# Designing a minibinder against a YopX domain

A protein surface that mixes oily side chains with charged and polar groups poses a double problem: a binder must cover the former while replacing the hydrogen bonds that water offers the latter. Here the surface belongs to a YopX protein domain-containing protein from Bacteroidales, and its partner is an 82-residue minibinder. All structures and binding effects are computed rather than measured, so they may be mistaken.

Target sequence: MARVIKFRGRSIADDSWVYGDLVQTAENKTAIWPIDSKSQIGIVEVYPESVGQYTNLLDRNKREIFEGDIVRQTWETTIVDNYDDTWDASGTQTGPVVIRTQGVCISPCLTENHTNGDKTITKNKRISGYRCEVIGNKHDNPNFFENICND

Starting binder: QNIYASPEYKRAVRARIKNILDRNGYDAEVNVEVDDDGEATITLYISRKGSDEPKEYIIPMDATRLPVVDPPVYYIIEQLAQ

Computed backbone of the complex, before any changes:
């Protein structure tokens, strides 16, 4: 499957998301050239911290997942104890999306066990789009992860 | 597939960009890289003619967009003129 290269950024003019090619300038200004624009008139300056690259993953609702999105991924496991008894556990993994060499991850990752109430924080967790839901992004939700971690 | 990665094509893109900048009063050093995933990265070091203070610009894009590279170059010219 062919990889798609595109970026997004938040327009400083009207606070809308713009999708396309990235342009870095010498003054640390950042702009996006929209994917369907054929002239420089369509190129817009964006907040640099809002810039993210498309991961080439879709979430469970077919929404494109970009770096900087905040996603929630479900997990389930079955444990066999030393007596061959089994029990189930399930929960979520939540965090901001980052593209790593080894794959698309959330980092940091808040893992919640909904069976026993435990919460743990790890550095990286790989994600798969079909188990994920985009629930926010770092630009619109700048304190989202801090609030989760402080709970 | 790899037509955008060929030395001949990259040389043509560098020449096109350099010519646009030259006509608009700028000297430029232009580099074009295309990776195995089809991402092209254009790196520009642009100085006004008569100056030795180059500024760096970086334009990552899908390599299939290289044939239509002019708009971000003209955007940069507009920023330099301000």

Each trial edits the current lead, meaning the best design so far. At first this is the starting binder, which has no reliably modelled position on the target. Residues belong to the binder unless marked as the target's.

## The binder's strands and nearby segments

Problem 1. Does Pro71Tyr bring about stronger predicted binding than that of the current lead?

Solution. No, predicted binding weakens. The edit exchanges a rigid loop proline for a large aromatic residue. Neither version docks convincingly, so contacts cannot explain the decline.

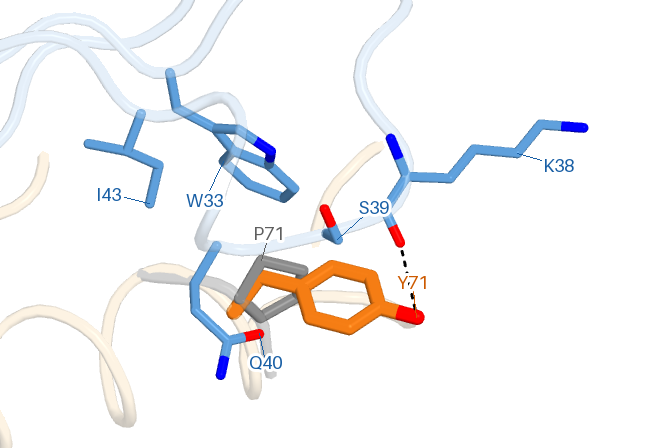
Pro71Tyr, with the old side chain gray, the new one orange, and target residues, including Trp33, Gln40 and Ile43, blue. Dashes in these pictures mark polar contacts in a single prediction; the description keeps to bonds found in a majority of the models.

Problem 2. Is the Tyr57Arg variant worth synthesizing if the goal is tighter binding?

Solution. No, it is predicted to bind worse. A flexible, positive side chain replaces an aromatic ring on the third strand, and the binder's placement remains uncertain.

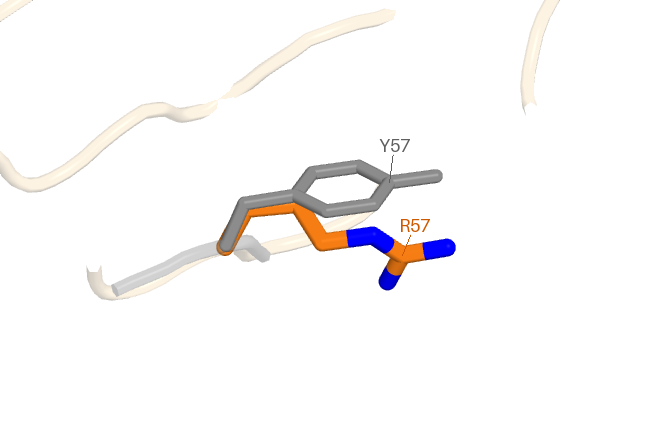
Tyr57Arg, with the old binder laid onto the new pose and no target residue near enough to draw.

Problem 3. Is Glu39Trp+Tyr57Phe+Glu78Tyr worse at binding the target than the current lead?

Solution. Yes, it is computed to be worse. Aromatic rings replace acids on the second strand and third helix, while position 57 loses its hydroxyl. The added oily surface yields no dependable interface.

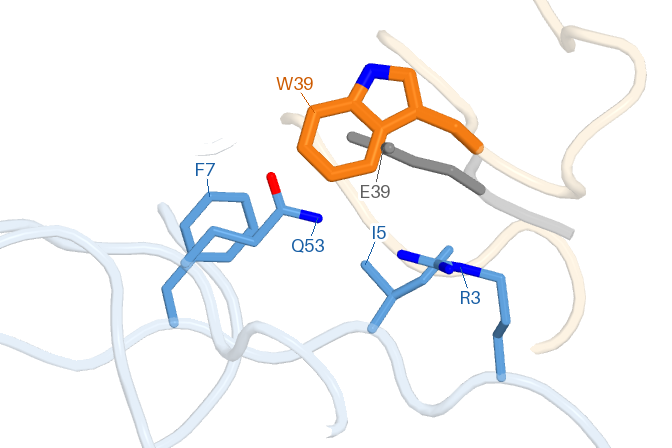
Glu39Trp with target Arg3, Ile5, Phe7 and Gln53.

Problem 4. If Met61Tyr+Glu78Ile+Gln79Asn were made, would binding suffer?

Solution. Yes, binding is expected to suffer. The third strand gains a ring, and the third helix loses a charge and has an amide side chain shortened. With no settled arrangement before or after, the cause stays open.

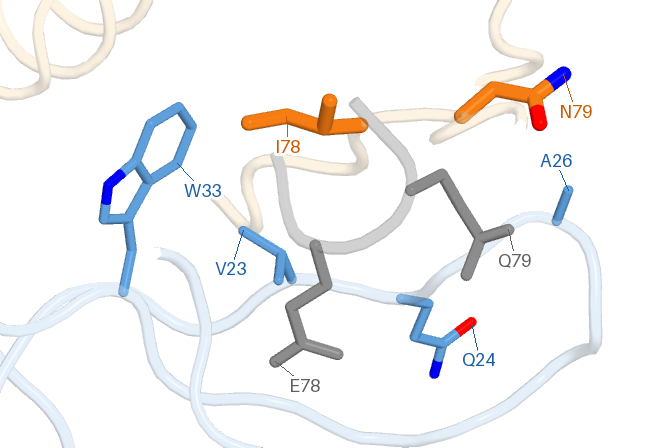
Glu78Ile+Gln79Asn with target Val23, Gln24, Ala26 and Trp33, the old binder laid onto the new pose.

Problem 5. Is Ile59Trp predicted to be an improvement on the current lead?

Solution. No, it is a step backward. Tryptophan adds considerable bulk to the third strand, but there are still no trustworthy contacts to interpret. The starting binder remains the current lead.

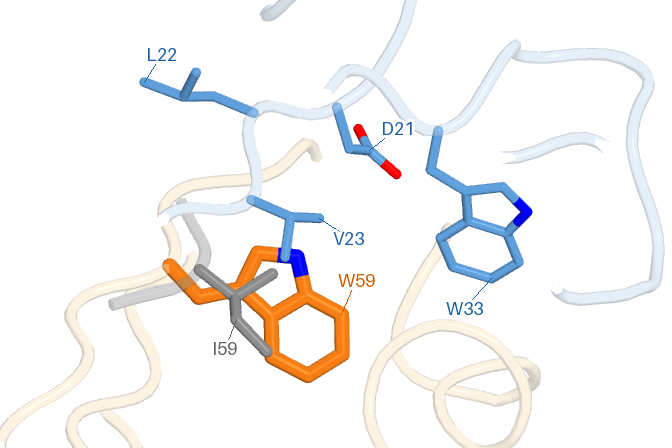
Ile59Trp with target Asp21, Leu22, Val23 and Trp33.

Problem 6. Might Glu39Leu+Pro60Thr be expected to bind the target more poorly?

Solution. No, predicted binding is far better, and both edits are carried forward. A well-defined complex now appears. Leu39 rests against target Ile5 and Phe7, while Thr60 lies against target Phe7 and Leu22 and hydrogen-bonds to the latter, backbone to backbone.

Leucine plausibly suits this oily patch better than charged glutamate does. Threonine supplies the backbone NH that proline lacks, which may let the third strand pair with the target's strand. Neither edit is tested alone, and the earlier combination containing Trp39 cautions that a hydrophobic residue there is no guarantee.

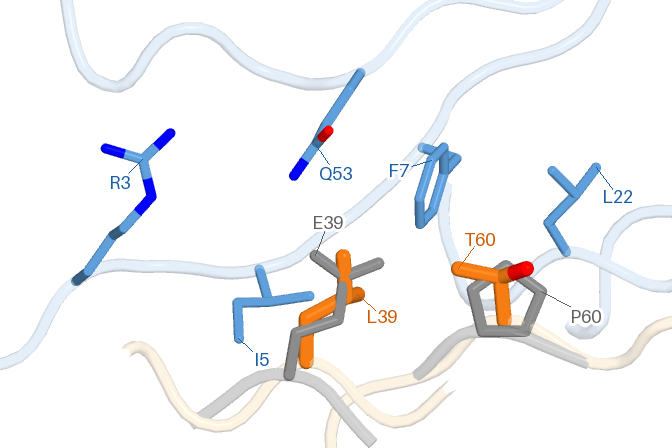
Glu39Leu+Pro60Thr with target residues including Ile5, Phe7 and Leu22.

## The second helix and the loops

Problem 7. Does Arg65Glu give stronger modelled binding than the current lead has?

Solution. No, modelled binding weakens greatly. Arg65, in the second helix, forms a salt bridge with target Asp21 and leans on target Ile35. With glutamate, the complex loses its defined arrangement. A likely reason is that an acid now faces another acid, turning attraction into repulsion.

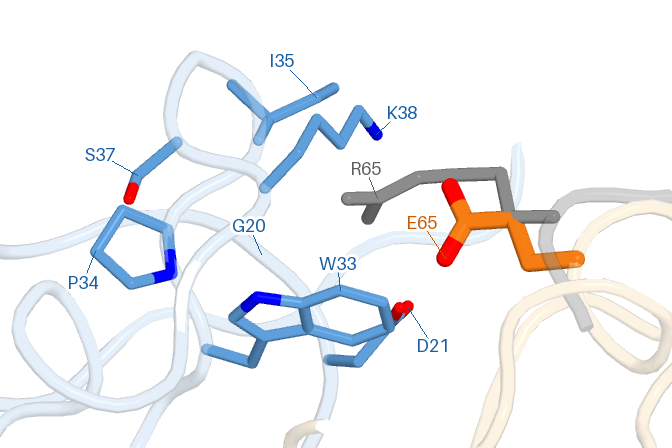
Arg65Glu with target residues including Asp21, Trp33 and Ile35.

Problem 8. For tighter binding, is Ser51Gly+Pro67Ala+Val68Ser worth making?

Solution. Yes, probably: predicted binding improves, and this becomes the current lead. Loop position 51 and helix position 67 make no lasting target contact before or after. Ser68 just grazes target Trp33, where valine had no steady contact.

Elsewhere, Arg65 gains a hydrogen bond to the backbone of target Ile5, and the Tyr75 backbone loses one to target Gln40. The benefit may come indirectly, through the shape of the second helix, but the contacts do not settle it.

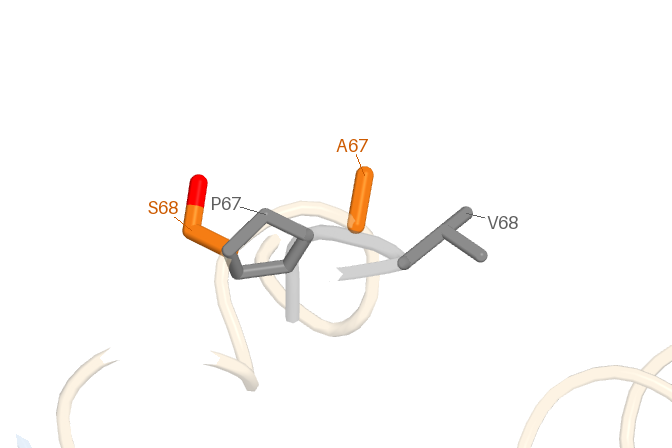
Pro67Ala+Val68Ser, with the old binder laid onto the new pose and no target residue close enough to show.

## Along the third strand

Problem 9. Is Lys55Pro+Glu56Asp+Met61Leu a poorer binder than the current lead?

Solution. Yes, it is predicted to be far poorer. In the current lead, Lys55 touches target Ala26, Glu56 pairs with that residue's backbone, and Met61 meets target Asp21. The variant can no longer be placed reliably. Proline and aspartate both tend to disfavor strands, so disrupted pairing is plausible, though no edit is isolated.

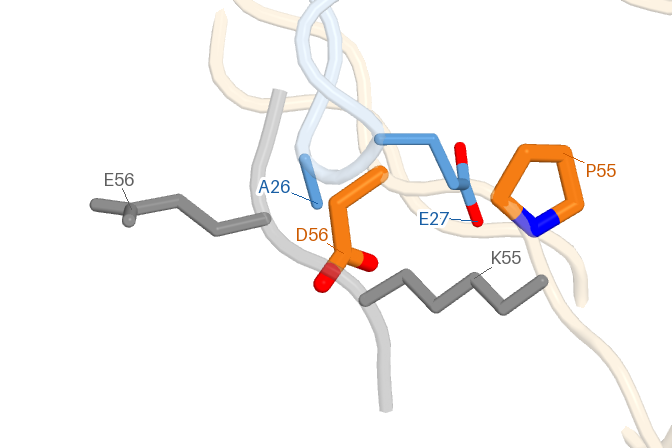
Lys55Pro+Glu56Asp with target Ala26 and Glu27.

Problem 10. Would binding suffer with Met61Phe+Pro72Leu?

Solution. No, it is computed to hold steady, and the current lead stays. Phe61 meets target Asp21 as methionine does. Loop residue Pro72 touches target Trp33 and Ile43, whereas Leu72 reaches target Asp21, Leu22, Val23 and Trp33. Ser68 also gains a hydrogen bond to target Asp21, and Ile59 settles against target Val23. Broader contact evidently need not improve the prediction.

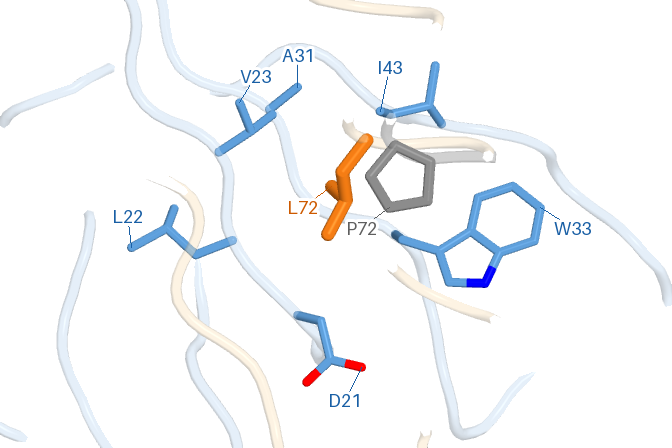
Pro72Leu with target residues including Asp21, Leu22, Val23 and Trp33.

Problem 11. Do the predictions make Glu56Thr+Asp62Tyr an improvement on the current lead?

Solution. No, they make it a large step backward. Position 56 keeps its backbone bond to target Ala26, and position 62 keeps both its contact with target Ile5 and its backbone bond to target Asp21. However, the binder shifts: Met61 and Arg65 reach target Trp33, and Arg65 releases target Ile5. Tyrosine's bulk or the lost negative charges may matter, but the preserved local contacts offer little explanation.

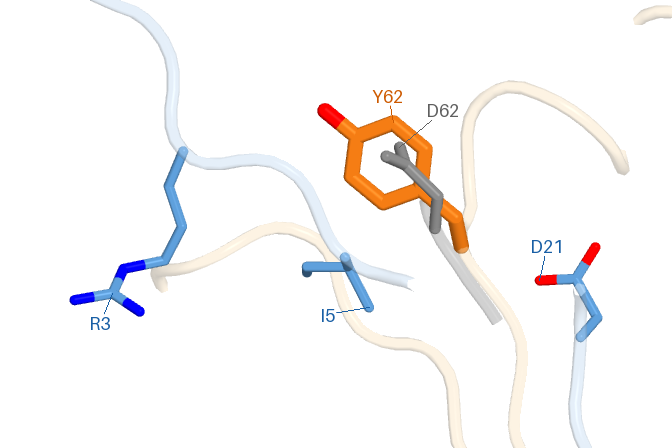
Asp62Tyr with target Arg3, Ile5 and Asp21.

Problem 12. Might Asp62Met+Tyr75Leu bind more poorly?

Solution. Yes, much poorer binding is expected. Met62 still touches target Ile5 but loses the backbone bond to target Asp21. In the third helix, Tyr75 covers target Val23, Ala31 and Ile43, while leucine only brushes target Gly42 and Ile43. Thr60 also loses its packing against target Leu22, although other residues gain contacts.

Leucine may be too small to replace the ring. Still, both trials that replace Asp62 fare badly, so either edit could be responsible.

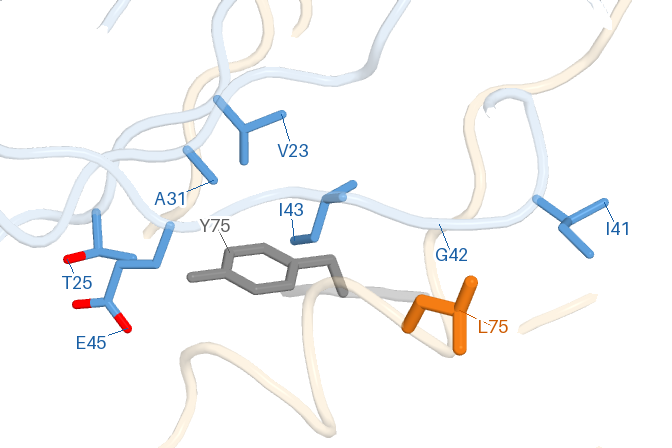
Tyr75Leu with target residues including Val23, Ala31, Gly42 and Ile43.

Problem 13. Does Leu39Ala+Glu56Arg+Met61Tyr merit synthesis as a route to tighter binding?

Solution. No, it is modelled to bind worse. Arg56 preserves the backbone bond to target Ala26, and Tyr61 stays against target Asp21. Ala39 retains target Ile5 but no longer reaches target Phe7, and Thr60 loses its packing against target Leu22. Thinner coverage of this oily patch may outweigh a new contact between Ala67 and target Trp33, though the accompanying edits could contribute.

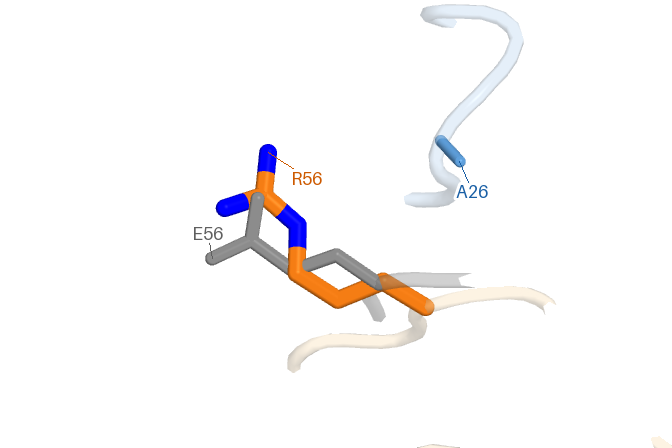
Glu56Arg with target Ala26.

Problem 14. Is Thr60Ile+Arg65Gln+Gln82Glu worse at binding than the current lead?

Solution. Yes, the prediction is far worse. Ile60 keeps threonine's contacts, including the backbone bond. Gln65 only skims target Asp21, giving up arginine's salt bridge and its contacts with target Ile5 and Ile35. At the chain's end, Glu82 turns a glancing contact with target Lys29 into a salt bridge.

That new bridge does not rescue the variant. Read alongside Arg65Glu, the result suggests that losing arginine is costly even without introducing repulsion.

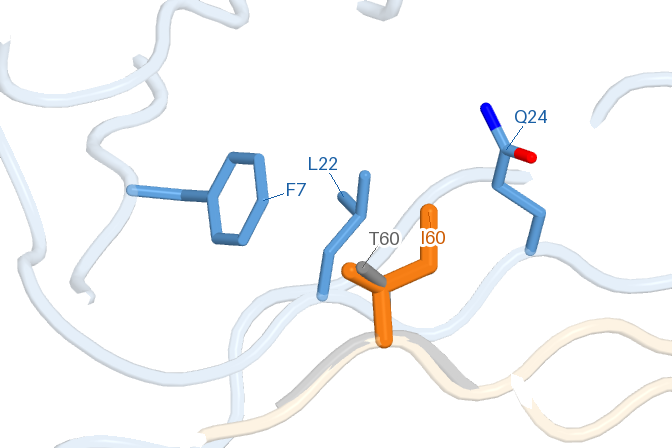
Thr60Ile with target Phe7, Leu22 and Gln24.

Problem 15. If Tyr57Asn were made, would binding to the target suffer?

Solution. No, predicted binding actually improves, and the edit joins the current lead. Tyrosine contacts target Thr25. Asparagine keeps that contact, adds target Ala26 and hydrogen-bonds to its backbone. Farther away, Met61 and Arg65 engage target Trp33, while Pro71 leaves it and Arg65 releases target Ile5.

A short amide seems well matched to the backbone where the target's strand turns into a loop. Polarity alone may not suffice, since Tyr57Arg fares worse, albeit in a binder without a defined interface.

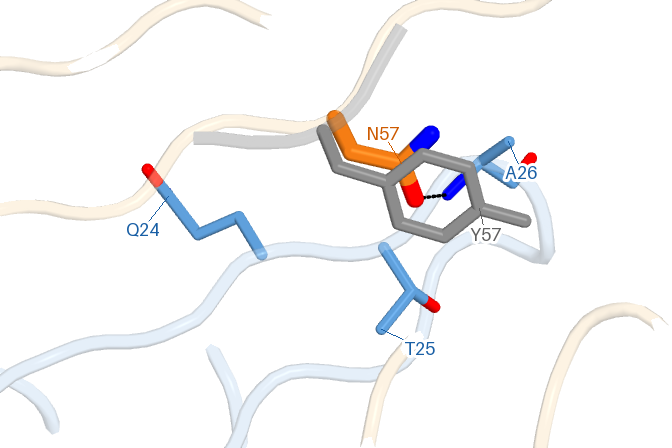
Tyr57Asn with target Gln24, Thr25 and Ala26.

## The third helix and its approach loop

Problem 16. Is Val69Ala+Pro72Ile predicted to improve on the current lead?

Solution. No, the two are roughly equal, and these loop edits are left behind. Ala69 loses valine's contact with target Trp33, while Ile72 sits against target Val23 and Trp33 as proline does. Met61 and Arg65 withdraw from that tryptophan, Pro71 returns to it, and Arg65 regains target Ile5. This region appears to accept alternative packing arrangements.

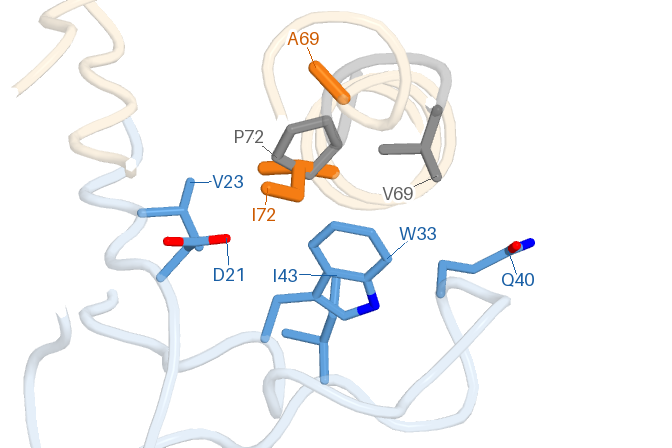
Val69Ala+Pro72Ile with target residues including Val23, Trp33 and Ile43.

Problem 17. Should poorer binding be expected from Ile59Leu+Tyr74Pro+Tyr75Glu?

Solution. Yes, poorer binding is predicted. Strand position 59 remains in faint contact with target Leu22 and Val23. Both helix tyrosines hydrogen-bond through their backbones to target Gln40, and Tyr75 also covers target Val23, Ala31 and Ile43. Neither replacement holds a steady contact, and Gln79 loses its hydrogen bond to target Lys29.

Proline cannot donate a backbone hydrogen bond, and glutamate is ill suited to an oily surface, so both may contribute.

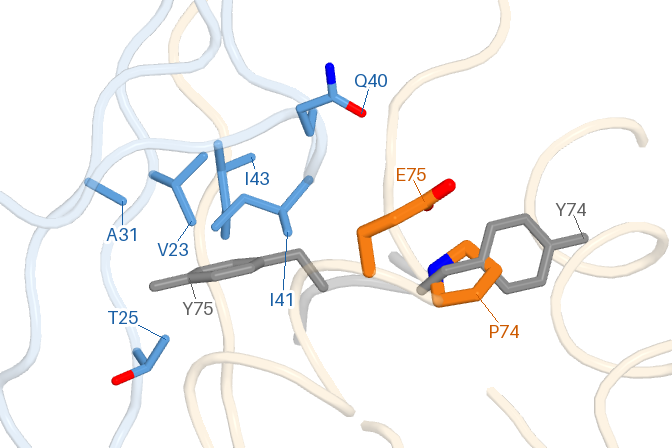
Tyr74Pro+Tyr75Glu with target residues including Val23, Ala31, Gln40 and Ile43.

## The whole interface

The best design comes from trial 15 and carries Glu39Leu+Ser51Gly+Tyr57Asn+Pro60Thr+Pro67Ala+Val68Ser. It is predicted to bind far better than the starting binder, through a confidently modelled interface.

Final sequence: QNIYASPEYKRAVRARIKNILDRNGYDAEVNVEVDDDGLATITLYISRKGGDEPKENIITMDATRLASVDPPVYYIIEQLAQ

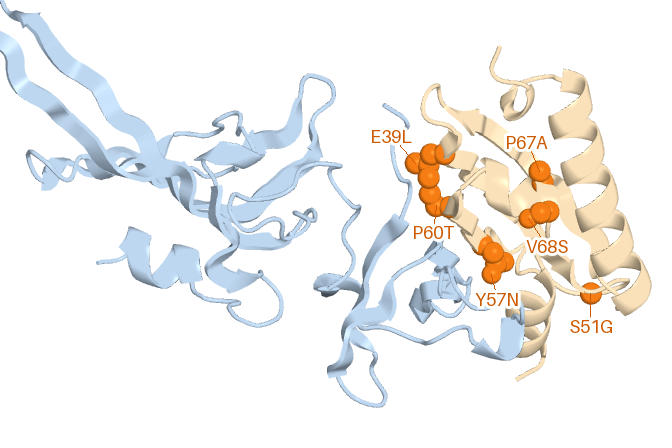
The final complex, with the target pale blue, the binder pale orange, and side chains that differ from the start as orange spheres.

The predictions favor a binder strand whose backbone, at positions 56, 58 and 60, pairs with target Ala26, Gln24 and Leu22. They prefer a short amide at 57, and designs with leucine at 39 covering target Ile5 and Phe7. Arginine at 65, opposite target Asp21, has particularly clear support. The start of the third helix offers backbone hydrogen bonds to target Gln40, with an aromatic ring at 75 spanning target Val23, Ala31 and Ile43. Position 72 tolerates proline, leucine or isoleucine in the combinations tried.

The predictions disfavor an acid at 65. Less directly, because the edits come in groups, they argue against proline in the pairing strand or at 74, glutamine at 65, shrinking Leu39, and replacing Asp62 or Tyr75.